# Nanobody mutations against a proteasome-type protease

The starting design is a 114-residue nanobody that sits against loops and helices of a proteasome-type protease from Hyphomicrobiales, using all three CDR loops and some framework. Structures and binding outcomes here are all computed predictions, not laboratory measurements.

Target sequence: MVFIQVRLDDTAPHIFERFSQAISQAPEVLECHMVIGGFDYLVKARIADMSLFQDFLERVILPLPGVGETHTYASVADVKPDALLPI

Starting nanobody: QVQLQESGGGLVQAGGSLRLSCAASGSSFPISKMGWYRQAPGKQREFVAISRRTTDYVAGSVKGRFTISRDNAKNTVYLQMNSLEPEDTAVYYCNVDTGYGEYWGQGTQVTVSA

Here is the predicted structure of the unmutated complex.
């Protein structure tokens, strides 16, 4: 499991729509959130093996519209897995 | 409409060098992304290098041998390929994103002989 911070460096009209449409088609991407803060998107993705991470980055993330800077965080432990909402 | 003109491909011996060029014309706006992909026969298209507004990236498979650069005044991206190996043999494609759309070149053949 990896988490990727993505900052766009393109101000073209509709760049956010183009990014959102493109990343929605990537099967390795489990979640993508537009955020408020120091970057634009937080991406959650599953890769089969960390040895495949560089291929994933180069094939899936770097081609996305407007992508400028990326920072990746690999999950080493799931400290609180499968939490259910208390009802 | 954006048009791409690729040049610099050809035949070279192993250990040799080539410089690819891709000139973009017809864009009313600064180009945000220019880069290179390659495809060998029977293989998937592979990322090679990209030059963005703030950062450049070179694929791990060619890092240290290939260098990307761009001349924004000419809307031209360059790929300097050094220490070429037979496994670098492929069709190399220029890729450009203007922020408004994505464009691909026709491809230029690079052949590295042993």
């Amino acid at each position: 499991m990896v988490f990727i911070q993505v900052r766009l460096d393109d101000t073209a009209p509709h760049i956010f729509e183009r990014f959102s449409q493109a990343i929605s088609q990537a099967p390795e991407v489990l979640e993508c959130h537009m955020v408020i803060g120091g970057f634009d998107y937080l991406v959650k993705a599953r890769i089969a093996d960390m040895s495949l991470f560089q291929d994933f980055l180069e094939r899936v993330i770097l081609p996305l519209p407007g992508v400028g800077e990326t920072h990746t965080y690999a999950s080493v432990a799931d400290v609180k897995p499968d939490a259910l909402l208390p009802i | 409409q954006v048009q791409l003109q690729e040049s610099g491909g050809g035949l070279v011996q192993a250990g040799g060098s080539l410089r690819l060029s891709c000139a973009a014309s017809g864009s009313s706006f600064p180009i945000s992304k220019m880069g290179w992909y390659r495809q060998a026969p029977g293989k998937q298209r592979e990322f090679v290098a990209i030059s963005r507004r703030t950062t450049d990236y070179v694929a791990g498979s060619v890092k240290g041998r290939f260098t990307i650069s761009r001349d924004n005044a000419k809307n031209t991206v360059y790929l300097q390929m050094n220490s070429l190996e037979p496994e670098d043999t492929a069709v190399y494609y220029c890729n450009v994103d203007t922020g408004y759309g994505e464009y691909w070149g026709q491809g230029t053949q690079v052949t590295v002989s042993a």

Numbering runs sequentially along each chain and follows no antibody scheme. CDR1 meets target Asp10 and Pro63. CDR2 lies along target Asp9, Leu62, Val67 and Gly68, while CDR3 reaches target Ala12, Pro13 and Arg18. Framework residues Phe47 and Gly60 contact target Glu58. Each trial mutates the nanobody and is compared with the incumbent, the best design so far.

1. Asp97 in CDR3 forms a salt bridge with target Arg18, though it lies near the like-charged target Asp10. What is the expected effect of D97W on binding? It is expected to diminish binding. The variant has no reliable pose, and the likely cost is the salt bridge, which a neutral indole cannot form.

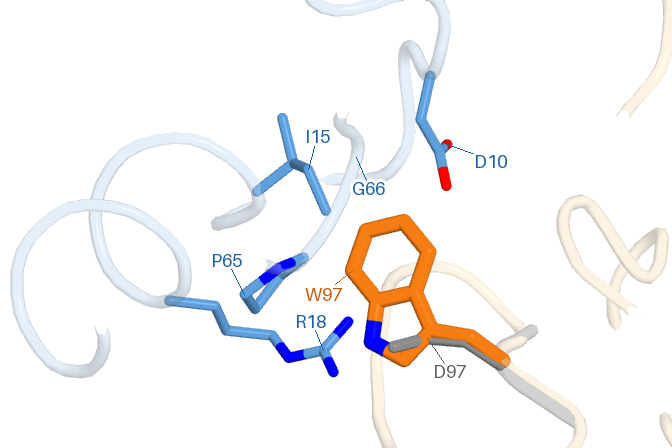
D97W laid onto the earlier pose near target Asp10 and Arg18, with the old side chain gray, the new one orange and target residues blue. Here and below, any dashes link polar atoms that lie close in one sampled model; the discussion ignores those that don't recur across predictions.

2. Arg52 in CDR2 hydrogen-bonds to the backbone of target Leu62 and Val67, and Tyr100 in CDR3 rests on target Ala12 and Pro13. Is the interaction likely to be reinforced by R52Y/Y100H? No, it is likely undermined. No dependable pose emerges. Lost backbone bonds or a smaller, more polar ring against the proline could each be responsible.

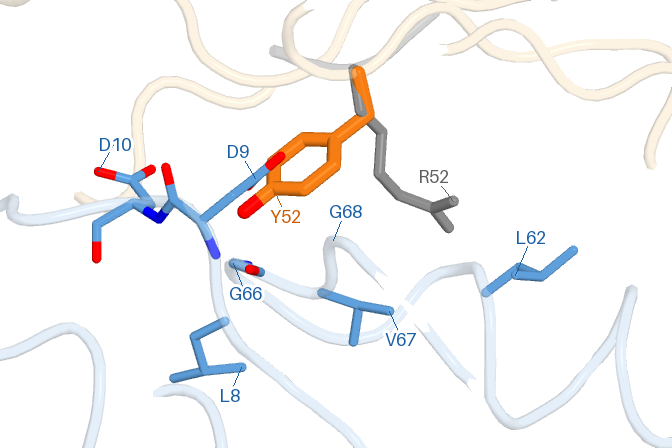
R52Y laid onto the earlier pose near target Leu62, Val67 and Gly68.

3. Lys33 in CDR1 hydrogen-bonds to the backbone of target Pro63, and Thr54 in CDR2 bonds to target Asp9. Is K33R/T54S a gain-of-affinity change? Yes, predicted affinity improves, and this becomes the incumbent. Ser54 keeps threonine's contacts, while Arg33 bonds to the backbone of target Pro63 and Leu64. Arginine's broad array of hydrogen-bond donors plausibly suits exposed carbonyls, but neither mutation is tested alone.

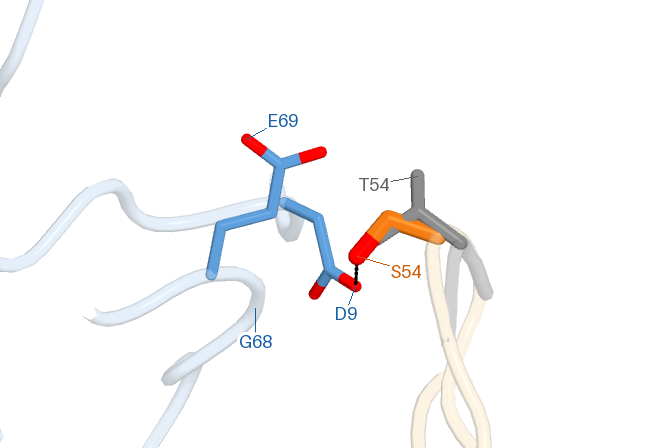
T54S beside target Asp9, Gly68 and Glu69.

4. In CDR2, Ile50 grazes target Leu62, and Arg53 hydrogen-bonds to target Asp9. Would I50K/R53K leave binding unaffected? Yes, predicted binding is essentially unchanged, and the incumbent stays. Lys50 bonds to the backbone of target Leu62, but Lys53 merely leans on Asp9. Arg33 trades its earlier bonds for others, including a salt bridge with target Asp9, so gains and losses may cancel.

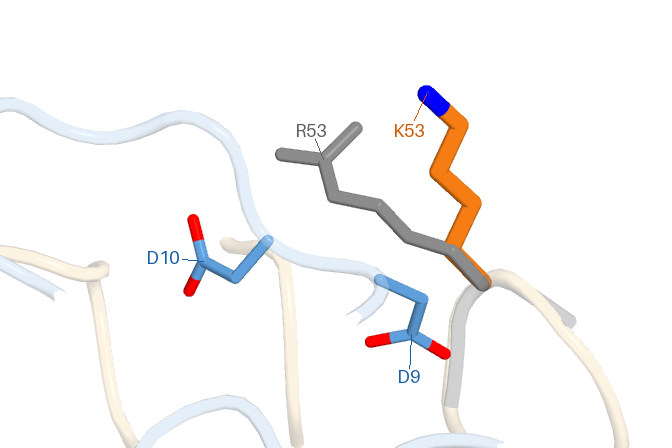
R53K beside target Asp9 and Asp10.

5. Ser32 in CDR1 hydrogen-bonds to target Asp10, and Asp97 pairs with target Arg18. How is S32G/D97A expected to affect binding? It is expected to diminish binding greatly. The variant cannot be placed with confidence, probably because polar anchors are stripped from both CDR1 and CDR3.

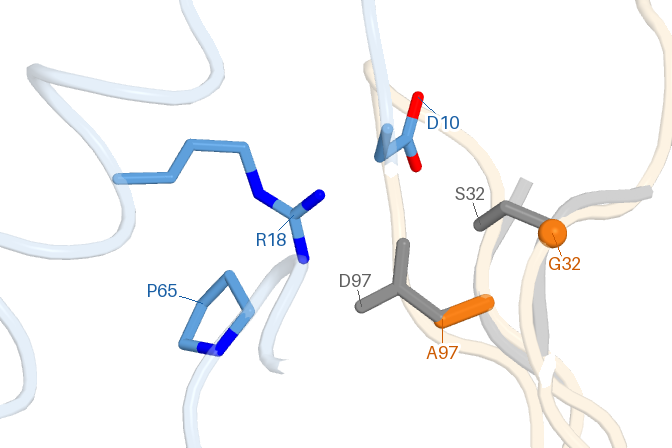
S32G/D97A laid onto the earlier pose near target Asp10, Arg18 and Pro65.

6. Thr55 in CDR2 hydrogen-bonds to the backbone of target Gly68, and Gly101 in CDR3 brushes target Arg18. Is T55G/G101A likely to reinforce the interaction? Yes, it is likely reinforced, and both mutations join the incumbent. Gly55 makes no lasting contact, and Ala101 remains peripheral. However, Ser54 now nestles against target Gly68, and Arg33 shifts to the backbone of target Val67. Glycine may let CDR2 settle more closely.

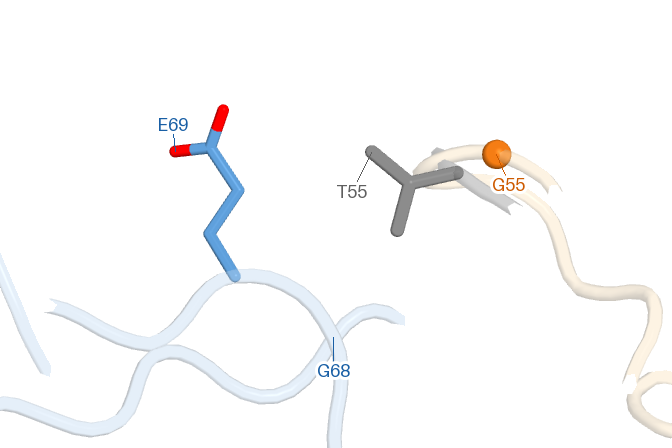
T55G beside target Gly68 and Glu69.

7. Ile50 has only slight contact with target Leu62, as does CDR3's Glu102 with target Arg18. Does I50K/E102D bring a gain in affinity? No, predicted affinity falls sharply. No trustworthy pose results, and such marginal contacts do not explain so large a loss.

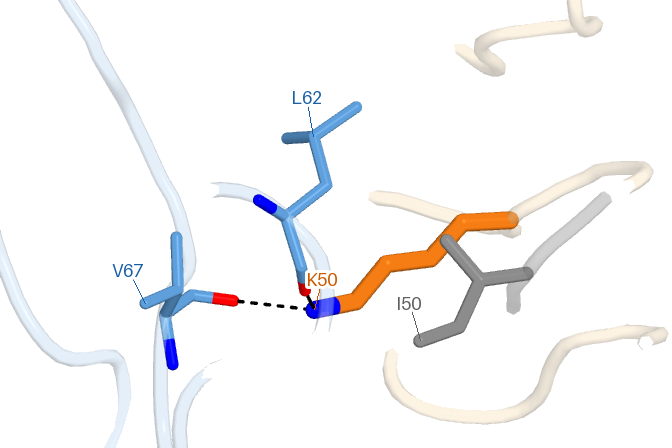
I50K beside target Leu62 and Val67.

8. Ile50 skims target Leu62, while Arg52 now bonds to the backbone of target Val67 and Gly68. Is it true that I50K/R52S would leave binding unaffected? Yes, modelled binding is about the same, and neither mutation is kept. Lys50 takes up a backbone bond to target Val67, and Ser52 bonds to target Asp9. The lysine may partly stand in for the lost arginine.

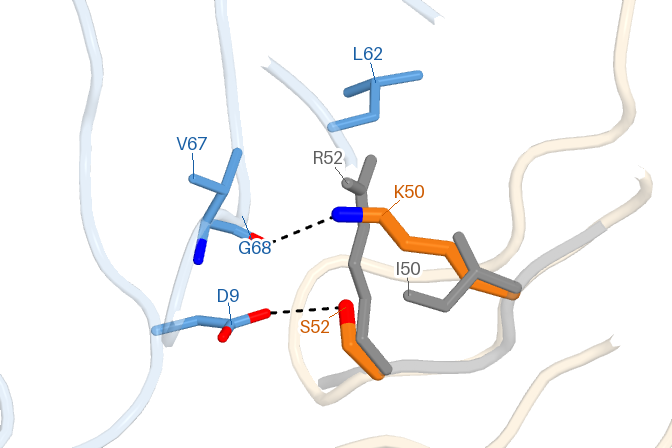
I50K/R52S beside target Asp9, Leu62, Val67 and Gly68.

9. Ala101 sits at the fringe of target Arg18. What effect is expected from the reversion A101G? Essentially none, so alanine stays. Glycine makes just as little contact. Because this variant retains Gly55, the predicted gain in trial 6 probably comes from T55G.

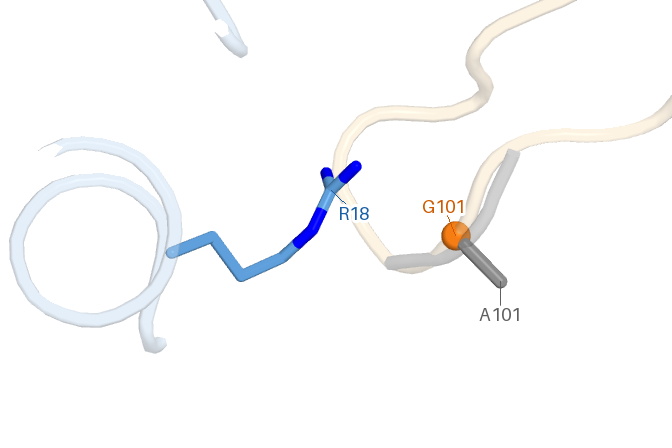
A101G beside target Arg18.

10. Arg33 bonds to the backbone of target Leu62 and Val67. Tyr57 in CDR2 hydrogen-bonds to target Gln54 and Glu58 and lies against Leu62. Is R33D/Y57W likely to strengthen the interaction? No, it is likely to be badly undermined. The pose becomes uncertain. Aspartate cannot donate hydrogen bonds to carbonyls, and tryptophan lacks tyrosine's hydroxyl, so either could contribute.

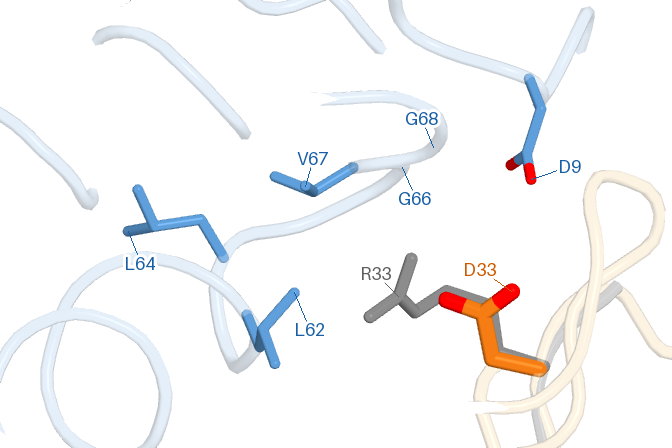
R33D laid onto the earlier pose near target Leu62, Gly66 and Val67.

11. Asp97 still sits between its partner, target Arg18, and the like-charged target Asp10. Is D97L a gain-of-affinity substitution? No, it greatly reduces predicted affinity. There is no credible pose. Leucine is close to aspartate in size, which suggests that the salt bridge matters more than relief from repulsion by Asp10.

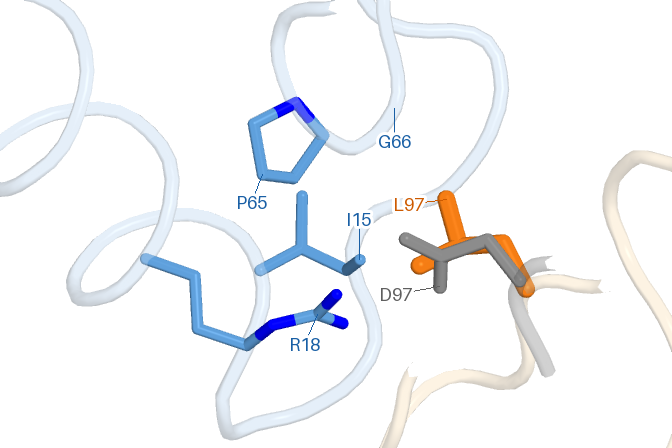
D97L beside target Ile15, Arg18 and Pro65.

12. Arg33 holds the backbone of target Leu62 and Val67, and Tyr100 covers target Ala12 and Pro13. Would binding be unaffected by R33G/Y100L? No, predicted binding drops steeply. The variant finds no settled pose. It gives up both a long hydrogen-bond donor and an aromatic ring suited to proline, and their shares of the loss cannot be separated.

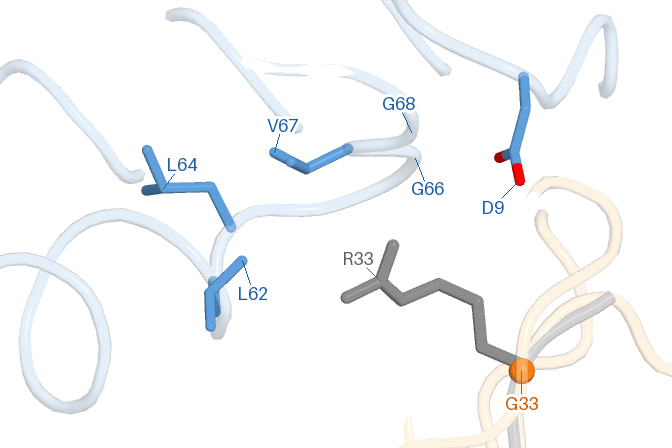
R33G beside target Leu62, Gly66 and Val67.

13. Ser32 hydrogen-bonds to target Asp10, and Ala101 hardly reaches target Arg18. What is S32Y/A101P expected to do to binding? It is expected to weaken it greatly. Tyr32 lies against target Asp10 and Ala12 without serine's hydrogen bond, and Pro101 has no persistent contact. Packing may be a poor substitute for a polar bond on this acidic loop, or proline may distort CDR3.

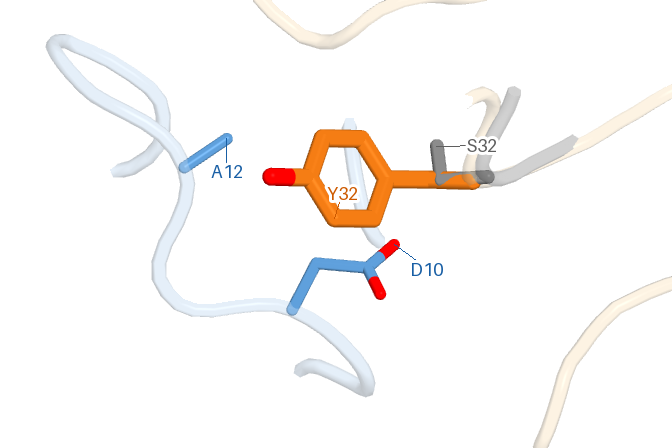
S32Y beside target Asp10 and Ala12.

14. Between them, Arg33 and Arg52 bond to the backbone of target Leu62, Val67 and Gly68. Is the interaction likely to be reinforced by R33T/R52N? No, it is likely much weaker. No convincing pose remains. Both replacements can donate hydrogen bonds, but they are uncharged and probably too short to reach those carbonyls.

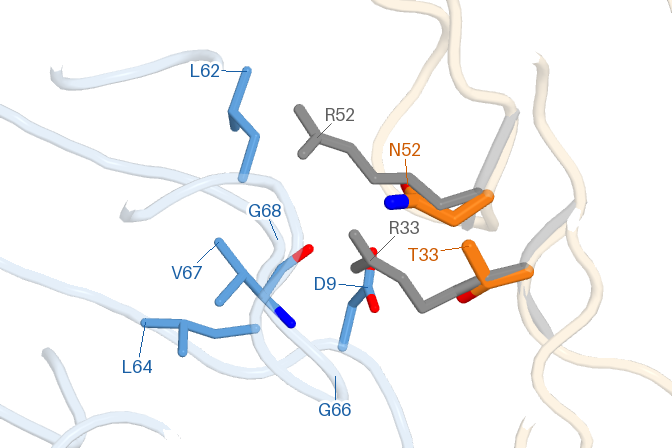
R33T/R52N laid onto the earlier pose near target Leu62, Val67 and Gly68.

15. Arg33 bonds to the backbone of target Leu62 and Val67, and Ile50 just grazes Leu62. Does R33D/I50L raise affinity? No, predicted affinity is far lower. The pose is again unreliable. I50L is conservative, so suspicion falls on the new negative charge facing target carbonyls and Asp9, although R33D is not tested alone.

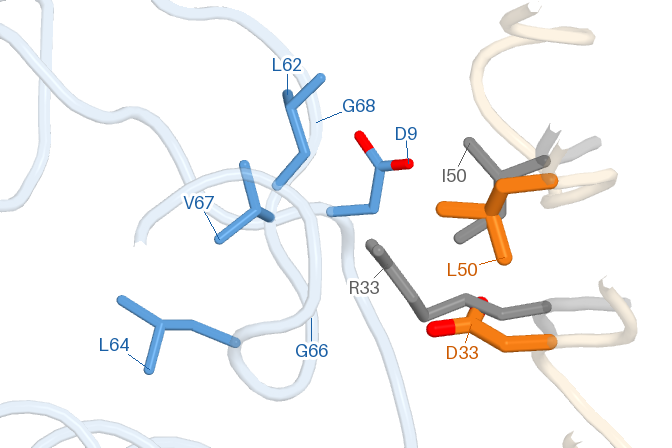
R33D/I50L laid onto the earlier pose near target Asp9, Leu62 and Val67.

16. Ser54 hydrogen-bonds to target Asp9 through backbone and side chain, while Thr98 in CDR3 brushes target Asp10. Would S54T/T98D leave binding as it is? Yes, predicted binding barely moves, and the incumbent stands. Thr54 preserves the bonds to Asp9 and touches target Gly68 and Glu69, while Asp98 makes no regular contact. Either small hydroxyl side chain seems to serve at 54.

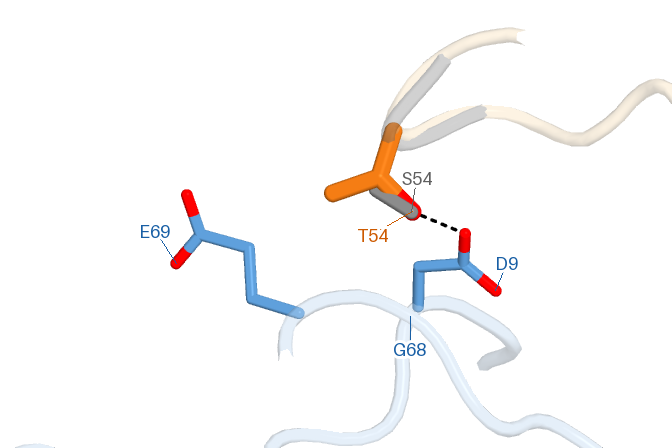
S54T beside target Asp9, Gly68 and Glu69.

17. Ser32 donates a hydrogen bond to target Asp10. What is the expected effect of S32N? It is expected to enhance binding, and the variant becomes the incumbent. Asn32 switches to target Asp9, bonding to both its backbone and its side chain. The longer amide probably reaches partners that serine's hydroxyl cannot.

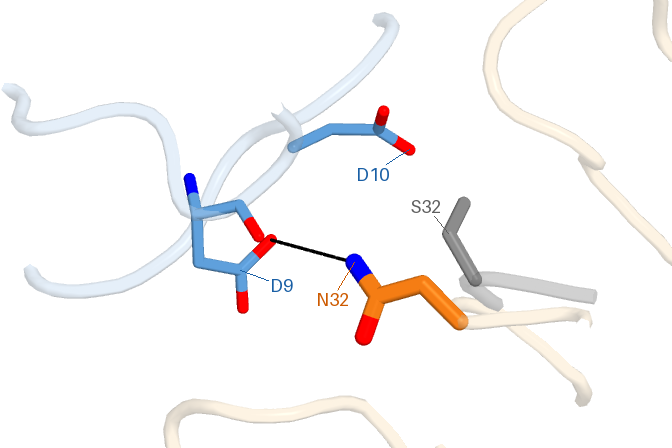
S32N beside target Asp9 and Asp10.

18. Ile50 remains in light contact with target Leu62. Is I50K alone likely to reinforce the interaction? No, it is likely undermined, and isoleucine stays. Lys50 bonds to the backbone of target Leu62, but Arg33 loses its own bond there and pairs with target Asp9, while Asn32 loses its hold on Asp9. Lysine appears to displace existing bonds, consistent with no I50K variant bringing a predicted gain.

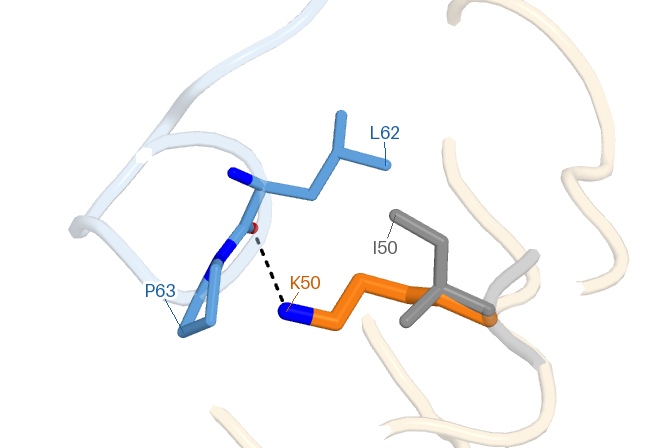
I50K beside target Leu62 and Pro63.

The best design overall comes from trial 17 and carries S32N/K33R/T54S/T55G/G101A. It is predicted to bind far better than the starting design, with moderate confidence in the modelled interface.

Final nanobody: QVQLQESGGGLVQAGGSLRLSCAASGSSFPINRMGWYRQAPGKQREFVAISRRSGDYVAGSVKGRFTISRDNAKNTVYLQMNSLEPEDTAVYYCNVDTGYAEYWGQGTQVTVSA

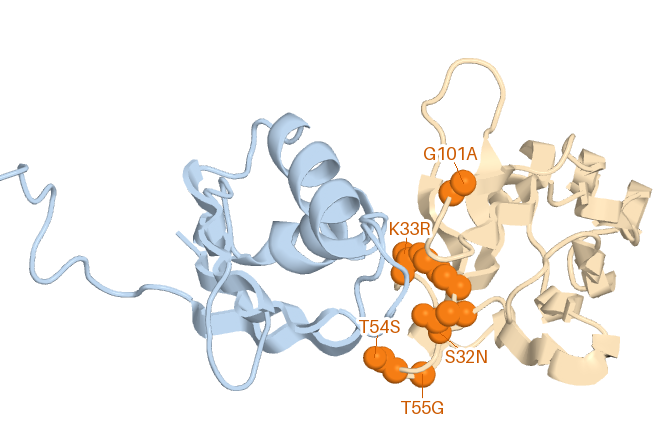
The final complex, with the target pale blue, the binder pale orange and side chains that differ from the start shown as orange spheres.

Against this target, the predictions favor hydrogen-bond donors around its Asp9: asparagine at binder position 32, a small hydroxyl side chain at 54 and the retained Arg53, with glycine nearby at 55. They favor long, positively charged donors for the target backbone at Leu62, Val67 and Gly68. Arg33 and Arg52 fill that role, although serine at 52 is tolerated alongside Lys50. Target Arg18 calls for a negative partner, supplied by binder Asp97.

The favored design also keeps aromatic rings in place, with Tyr100 on target Ala12 and Pro13, and Phe47 and Tyr57 on target Glu58 and Leu62. The evidence here is thinner, since the tyrosines change only in paired mutations and Phe47 is never varied.

The predictions argue against nonpolar residues at binder position 97 and against adding lysine at 50. Paired mutations also caution against short or acidic side chains at 33, glycine or tyrosine at 32, proline at 101 and aspartate at 102. A new contact appears worthwhile only if it outweighs the ones it disturbs.